Target, an archaeal DUF424 domain-containing protein: MPQLSRKEKGSEIVITICDSELFGENFQEGDVKLEIDESFYGGEEATVDECLDALKEATIANMVGSIVEHAIEIGYVDPENVLEVEGVPHAQMARL

Starting binder, a 122-residue nanobody (VHH): QVQLQESGGGLVQAGGSLRLSCAVSGSNLILFQMGWYRQAPGKQREFVASISLRGSTDYRDSVKGRFTISRDNAKNTVYLQMNSLKPEDTAVYYCNADQNWDGGSGLYVEYWGQGTQVTVSS

The predicted pose of the binder on its target:
């Protein structure tokens, strides 16, 4: 299940979306590491539609796991900018 | 594949100016905190300047007021304008892109350019 968090930092609206089963896991391929810290990614369980709606408000978003495929489908994420680490996709989105 | 290409280095007299460029290919510049570092012979690499995706800048104290980092998102390029150059600024200058720009995302990947030599003669 994805968990969704919303944080405000100055003028930024920071959205995180991460599958809860990934919390506390560490992944590495070569020089690329992905460490899933629940203090950053933890939030409330949300549906895919709720996660995609939240991305509309984001100025910065960090996405890990199952949501990435959906963000690609609606055009928020370019698949060439997705990093997969041990099969786990990570994507970021930024708006001006 | 993300690549960084520096240019603009060279030999200049003290008091002179140079503009370094760092062209990013293989990804969108807006996804990175960009930075310049430098390394003189026999010394450790040191931070020079950084610019966030929103344009917030930070500088090493010894270059404040003389160097300006900027970004041109349309050209996918970051610049370092270096004015009032001193012999102490002589170094290889490296461009850096860091995707873990907020320190909390858990994604650790850095990209470095090959470096461009800046030599300031007295």
């Amino acid at each position: 299940m994805p968990q969704l968090s919303r944080k405000e930092k100055g003028s930024e609206i920071v959205i995180t979306i991460c599958d809860s089963e990934l919390f506390g896991e560490n992944f590495q391929e070569g020089d690329v590491k992905l460490e899933i810290d629940e203090s950053f990614y933890g939030g409330e369980e949300a549906t895919v539609d709720e996660c995609l709606d939240a991305l509309k408000e984001a100025t910065i978003a960090n996405m890990v796991g199952s949501i990435v495929e959906h963000a690609i489908e609606i055009g928020y994420v370019d698949p060439e900018n997705v990093l997969e680490v041990e099969g786990v996709p990570h994507a970021q989105m930024a708006r001006l | 594949q993300v690549q960084l290409q520096e240019s603009g280095g060279g030999l200049v007299q003290a008091g002179g100016s140079l503009r370094l460029s760092c062209a990013v290919s293989g990804s969108n510049l807006i996804l990175f905190q960009m930075g310049w570092y430098r390394q003189a012979p026999g010394k450790q690499r040191e931070f020079v300047a950084s610019i966030s995706l929103r344009g917030s800048t930070d500088y090493r104290d010894s270059v404040k007021g003389r160097f300006t980092i900027s970004r041109d998102n349309a050209k996918n390029t970051v610049y370092l304008q270096m004015n009032s150059l001193k012999p102490e600024d002589t170094a290889v200058y490296y461009c850096n892109a860091d995707q873990n720009w907020d320190g909390g995302s858990g994604l650790y990947v850095e990209y470095w350019g090959q470096g461009t030599q800046v030599t300031v003669s007295s």

The site consists mainly of target strands, with adjoining loops and the helical residues Phe40 and Tyr41. The binder's CDR3 pairs backbone to backbone with target Lys33 and Glu35 and also reaches Ile60, Leu83, His90 and Gln92. CDR1 lies against target Asn81 and Leu96, and CDR2 forms a salt bridge with target Glu12.

All structures and binding outcomes here are computed predictions, not experimental measurements. Numbering is sequential along each chain and follows no antibody scheme. Each variant is built on and compared with the reference, the best design so far.

## Variant 1: L53R + L107Y

With L53R + L107Y, predicted binding deteriorates relative to the reference, here the starting design. Binder Arg53 gains a salt bridge to target Glu12 and contacts with Ile60 and the Arg95 backbone. Binder Tyr107, however, trades target Leu83 for Lys33, and CDR1 loses contacts with target Asn81. These losses may outweigh the new charge pair, although neither edit is isolated.

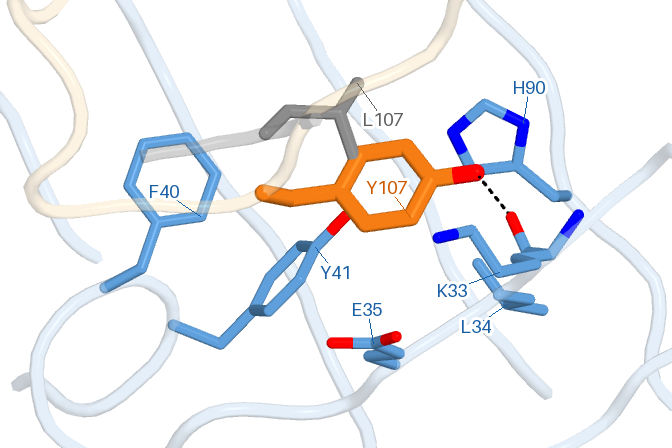
L107Y with the old binder laid onto the new pose, showing the old side chain in gray, the new in orange, and target residues including Lys33, Leu34 and His90 in blue. Dashes in these pictures mark polar contacts in a single prediction; a bond that most other predictions lack is treated as absent in the text.

## Variant 2: L31H + L107F

Introduced into the reference, L31H + L107F produces a large loss in predicted binding. Beforehand, binder Leu31 rests on target Asn81, and binder Leu107 sits among target Leu34, Leu83 and His90. The variant cannot be placed reliably on the target, so no new contacts are available to explain the loss.

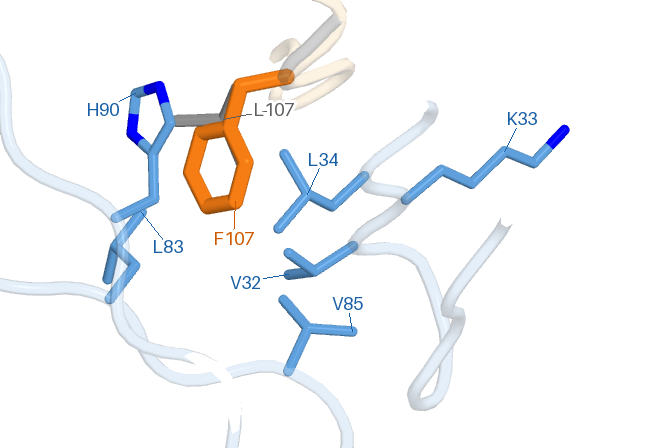
L107F with target Val32, Leu34, Leu83 and His90.

## Variant 3: N28G + G106A

The binder with N28G + G106A is predicted to be a weaker hit than the reference. Binder Ala106 keeps the backbone hydrogen bond to target Glu35 and adds contacts with Leu34 and Tyr41, while binder Ser105 loses its bond to that tyrosine. Binder position 28 only grazes target Asn81 either way. The added methyl may disturb CDR3, or the new glycine may loosen CDR1.

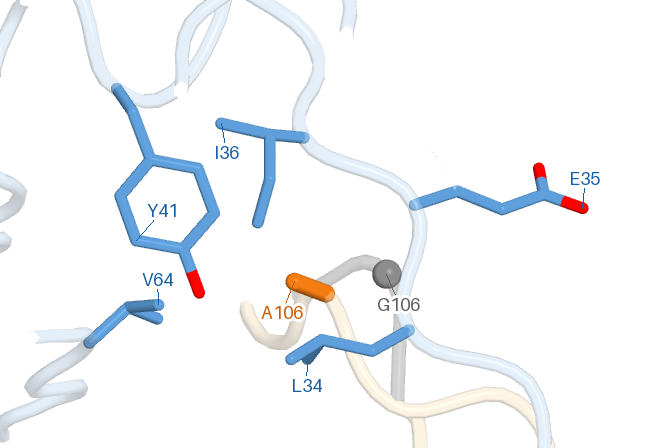
G106A with target Leu34, Glu35 and Tyr41.

## Variant 4: L53V + Y108Q

Modelled binding after L53V + Y108Q is worse than that of the reference. Binder Val53, like the leucine before it, hardly reaches the target. Binder Gln108 retains the backbone bond to target Lys33 and the packing against Lys33 and Glu35. The contacts change too little to explain the result, though both smaller side chains may bury less surface.

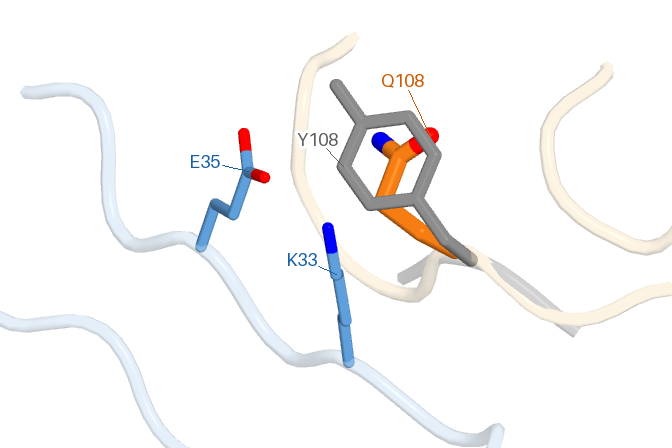
Y108Q with target Lys33 and Glu35.

## Variant 5: N28V + S105P

With N28V + S105P, computed binding declines relative to the reference. Binder Pro105 lies against target Asp37 and Phe40, replacing the serine's backbone bond to target Tyr41, while binder position 28 stays peripheral. The pose shifts, and CDR1 exchanges contacts at target Asn81 and Leu96 for Leu83, Gln92 and Met93. Either edit could drive this rearrangement.

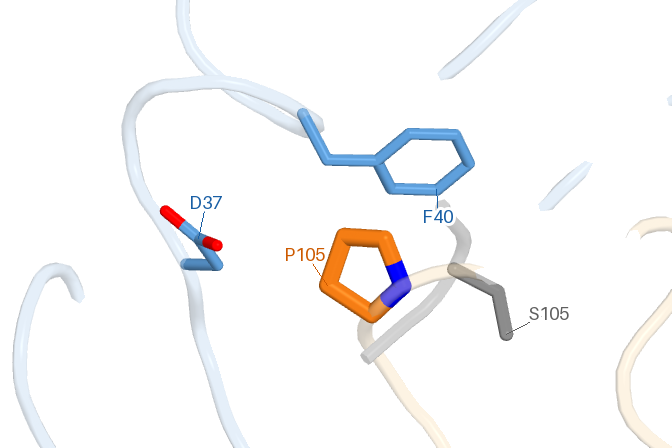
S105P with target Asp37 and Phe40, the old binder overlaid on the new pose.

## Variant 6: S105A + Y108N

Introducing S105A + Y108N produces a loss in predicted binding. Binder Ala105 touches target Asp37 but lacks the backbone bond to Tyr41. Binder Asn108 keeps its backbone pairing with target Lys33 and hydrogen-bonds to Glu35, but no longer packs against either. A short polar side chain may be a poor substitute for a ring lying across those long side chains.

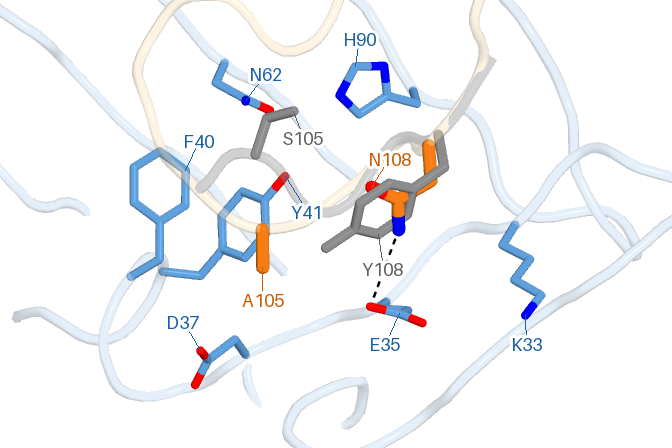
S105A + Y108N with target Lys33, Glu35, Asp37 and Tyr41.

## Variant 7: L107F

The binder with L107F is modelled as a far weaker hit than the reference. Binder Leu107 fits against target Leu34, Leu83 and His90, whereas the phenylalanine variant has no dependable placement. This edit alone is enough for a loss like that of variant 2, suggesting that the hydrophobic patch accommodates a rigid ring poorly.

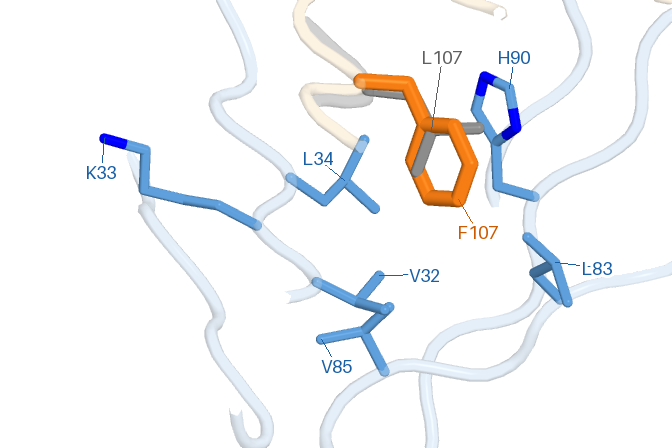
L107F with target Leu34, Leu83, Val85 and His90.

## Variant 8: L53F + W101I

Predicted binding after L53F + W101I is better than that of the reference. Where binder Leu53 only brushes the target, Phe53 packs against target Ile60 and Ala94. Binder Ile101 keeps the tryptophan's contact with target Ile60 but not Gln92, and binder Asp102 now meets Ile60 too. Closer coverage of this nonpolar surface plausibly explains the joint gain. Both edits are carried forward.

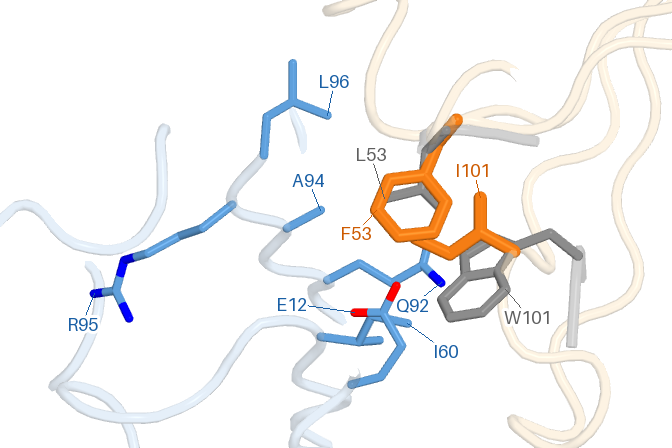
L53F + W101I with target Ile60, Gln92 and Ala94.

## Variant 9: D102N + L107V

With D102N + L107V, predicted binding stays about the same as in the new reference. Binder Asn102 remains on target Ile60 but loses the hydrogen bond to Asn62. Binder Val107 retains target His90 while giving up Leu34 and Leu83. New contacts elsewhere, with target Gln92 and Leu96, may compensate. Neither edit is kept.

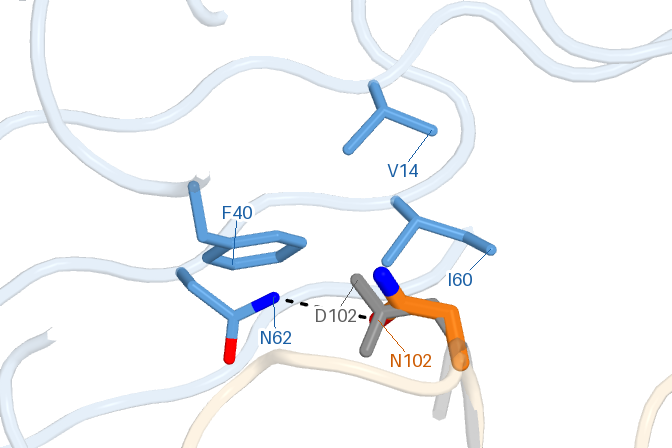
D102N with target Val14, Phe40, Ile60 and Asn62.

## Variant 10: L31Y + L107F

Introduced into the reference, L31Y + L107F produces a large loss in computed binding. Binder Tyr31 preserves the contacts with target Asn81 and Gln92, and binder Phe107 adds target Val32 to the leucine's partners. These contacts do not account for the loss, but it agrees with the effect of L107F alone.

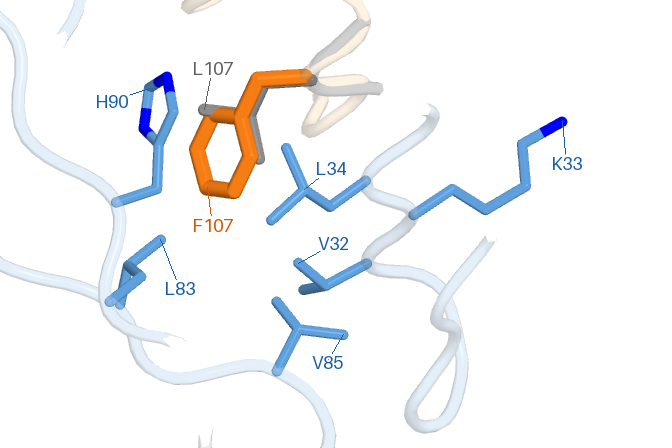
L107F with target Val32, Leu34, Leu83 and His90.

## Variant 11: R54Y + S105L

The binder with R54Y + S105L is predicted to be a much weaker hit than the reference. Binder Arg54 forms a salt bridge with target Glu12, bonds to the Arg95 backbone and touches Leu96; its tyrosine replacement only leans on target Lys9. Binder Leu105 keeps the backbone bond to target Tyr41 and adds Phe40 and Asn62. Removal of the arginine's polar interactions probably contributes to the loss.

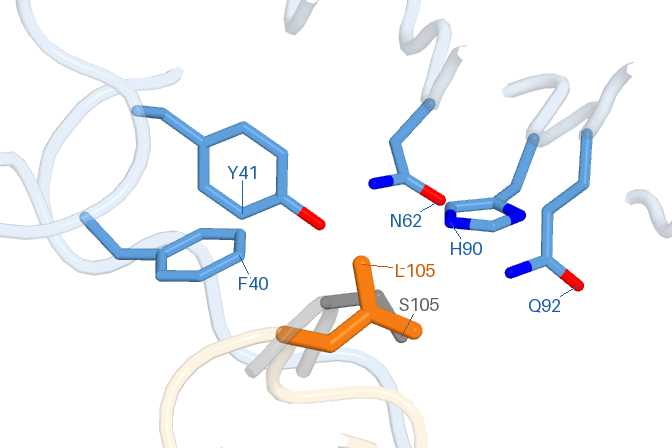
S105L with target Phe40, Tyr41 and Asn62.

## Variant 12: R54P + G106D

Modelled binding after R54P + G106D is far worse than that of the reference, and no reliable complex emerges. Proline cannot reproduce the salt bridge from binder Arg54 to target Glu12. Aspartate adds bulk and negative charge where binder Gly106 pairs with the backbone of target Glu35. Either change could be disruptive.

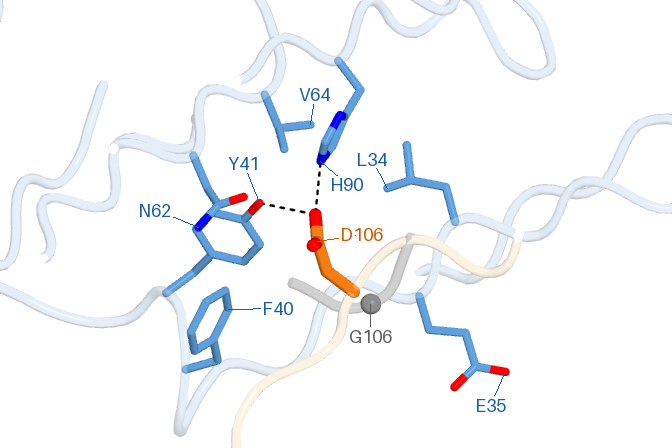
G106D with target Leu34, Glu35, Phe40 and Tyr41.

## Variant 13: R54Y

With R54Y alone, predicted binding deteriorates relative to the reference. Binder Tyr54 again contacts target Lys9 in place of Glu12, Arg95 and Leu96. The pose shifts, and binder Phe53 comes off target Ala94. The arginine therefore appears to anchor CDR2. The larger loss in variant 11 suggests that S105L adds a cost in that combination.

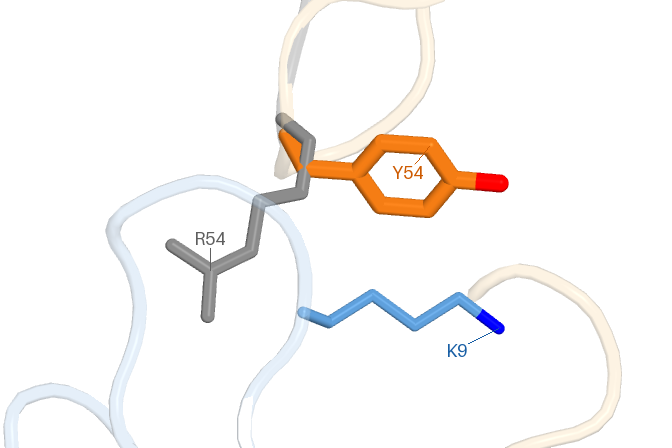
R54Y with target Lys9, the old binder overlaid on the new pose.

## Variant 14: L31I + L107F

Introducing L31I + L107F produces a large drop in predicted binding. Binder Ile31 loses the leucine's packing against target Asn81 and Gln92, while binder Phe107 again meets target Val32, Leu34, Leu83 and His90. Every L107F variant fares much worse whatever occupies binder position 31, which points to the phenylalanine despite its apparent fit.

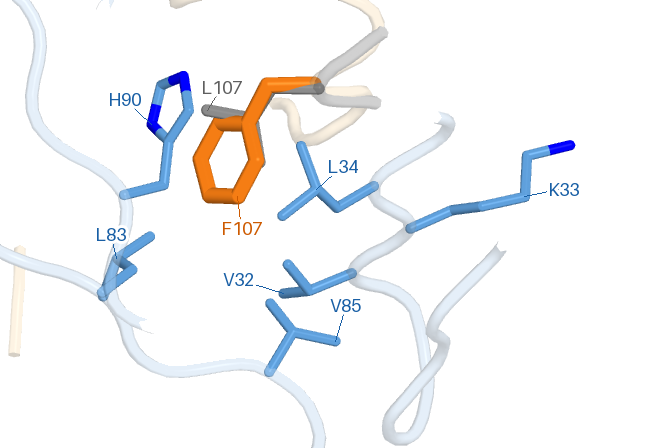
L107F with target Val32, Leu34, Leu83 and His90.

## Variant 15: D98N + Q99P

The binder with D98N + Q99P is computed to be a stronger hit than the reference. Binder position 98 has no stable target contact in either form, and binder Pro99 retains the backbone bond to target Gln92. Binder Leu31 and Ile101 gain contacts with that glutamine, and binder Phe53 reaches target Leu96. The benefit seems indirect, perhaps from a stiffer loop or the removed charge. Both edits are carried forward.

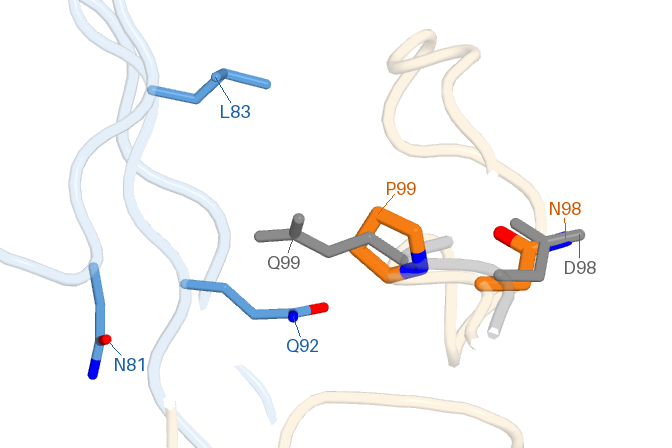
D98N + Q99P with target Asn81, Leu83 and Gln92.

## Variant 16: G26V + F53E

Predicted binding after G26V + F53E is worse than that of the updated reference. Binder Phe53 spans target Glu12, Ile60, Ala94 and Leu96, whereas glutamate scarcely reaches Ile60. Binder Asp102 also loses target Ile60 and Asn62, and binder Val26 makes no lasting contact. A carboxylate probably suits this largely nonpolar patch poorly, especially beside target Glu12.

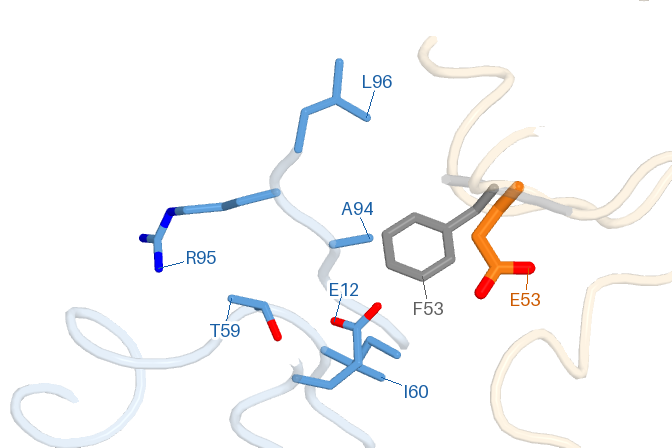
F53E with target Glu12, Ile60, Ala94 and Leu96.

## Variant 17: I101W + G104D

With I101W + G104D, modelled binding deteriorates sharply. Binder Trp101 contacts target Ile60 but not Gln92. Replacing a glycine that skims target Phe40, binder Asp104 gains a salt bridge to target Lys9 and a backbone bond to Lys7. The pose shifts, parting binder Pro99 from target Gln92 and binder Asp102 from target Phe40 and Ile60. The new polar contacts apparently cannot offset this displacement.

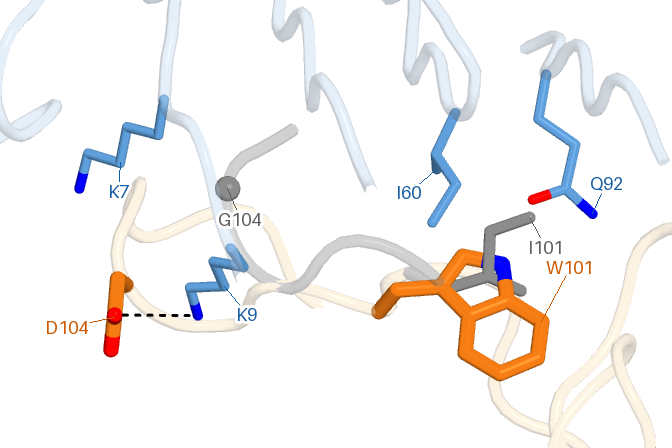
I101W + G104D with target Lys7, Lys9, Ile60 and Gln92, the old binder overlaid on the new pose.

## Variant 18: N28R + I101E

Introduced into the reference, N28R + I101E produces a large loss in predicted binding. Binder Ile101 rests on target Ile60 and Gln92, but glutamate finds no steady partner, and binder Asp102 loses its bond to target Asn62. Binder position 28 remains marginal. The likelier cause is the charge introduced beside a nonpolar surface, although the edits are not separated.

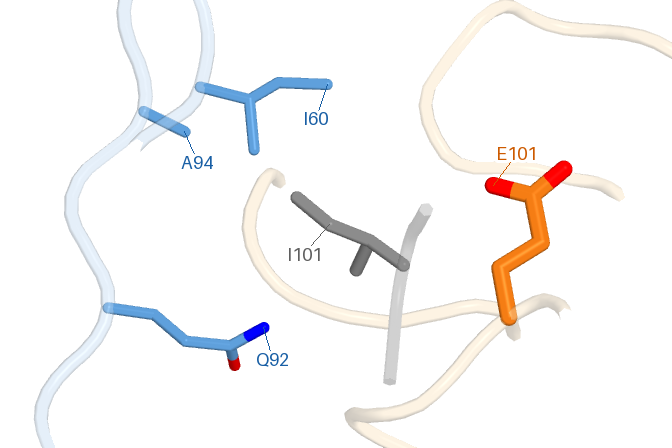
I101E with target Ile60, Gln92 and Ala94.

## Variant 19: S105P

The binder with S105P is predicted to be a stronger hit than the reference. Binder Pro105 exchanges the backbone bond to target Tyr41 for packing against Asp37 and Phe40. Binder Ile30 regains target Ala94, while binder Leu107 loses target Leu34. The proline ring may both cover the target's aromatic surface and steady the loop. The opposite outcome in variant 5 could reflect N28V or the earlier background. The edit is kept.

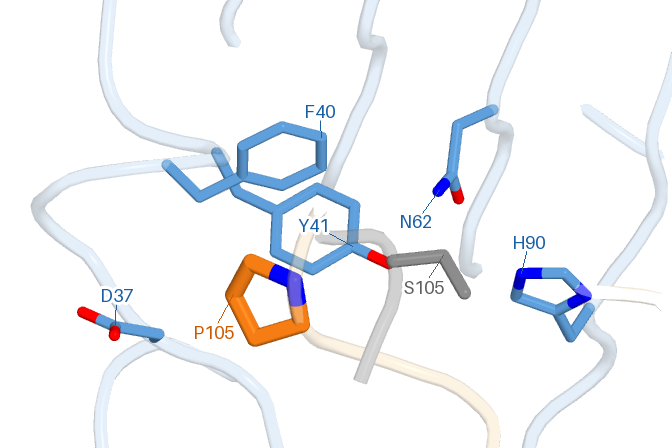
S105P with target Asp37, Phe40 and Tyr41.

## Final design and site preferences

The best design carries L53F + D98N + Q99P + W101I + S105P. It is predicted to bind far better than the starting nanobody, and its interface is modelled with confidence.

Final sequence: QVQLQESGGGLVQAGGSLRLSCAVSGSNLILFQMGWYRQAPGKQREFVASISFRGSTDYRDSVKGRFTISRDNAKNTVYLQMNSLKPEDTAVYYCNANPNIDGGPGLYVEYWGQGTQVTVSS

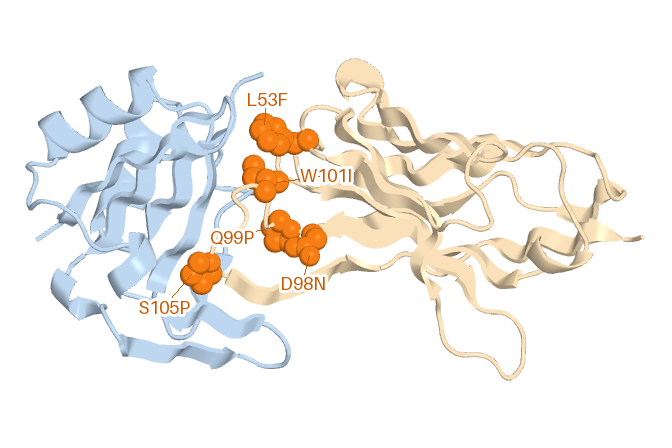
The whole final complex, with the target in pale blue, the binder in pale orange, and side chains that differ from the start as orange spheres.

The predictions favor nonpolar coverage of the surface around target Ile60, Gln92 and Ala94, supplied by an aromatic ring at binder position 53 together with a compact aliphatic side chain at 101. Beside this patch they favor binder Arg54, which pairs with target Glu12 and bonds to the Arg95 backbone. In CDR1, binder Ile30 and Leu31 extend the packing, and Ser27 hydrogen-bonds to target Asn81.

In CDR3, the favored binder has Asn98 with Pro99, Asp102 bonded to target Asn62, and Pro105 against target Phe40. Binder Gly106 and Tyr108 pair with the target strand at Glu35 and Lys33. Between them, binder position 107 suits a modest aliphatic residue facing target His90: leucine is retained, and valine is tolerated alongside D102N.

The predictions argue most directly against phenylalanine at binder position 107 and against replacing Arg54 with tyrosine. Paired edits also caution, less conclusively, against acidic residues at binder positions 53, 101, 104 and 106, alanine at 106, tyrosine at 107, and smaller polar residues at 108. Added contacts alone are a poor guide, since several variants gain packing or a salt bridge and still lose predicted binding.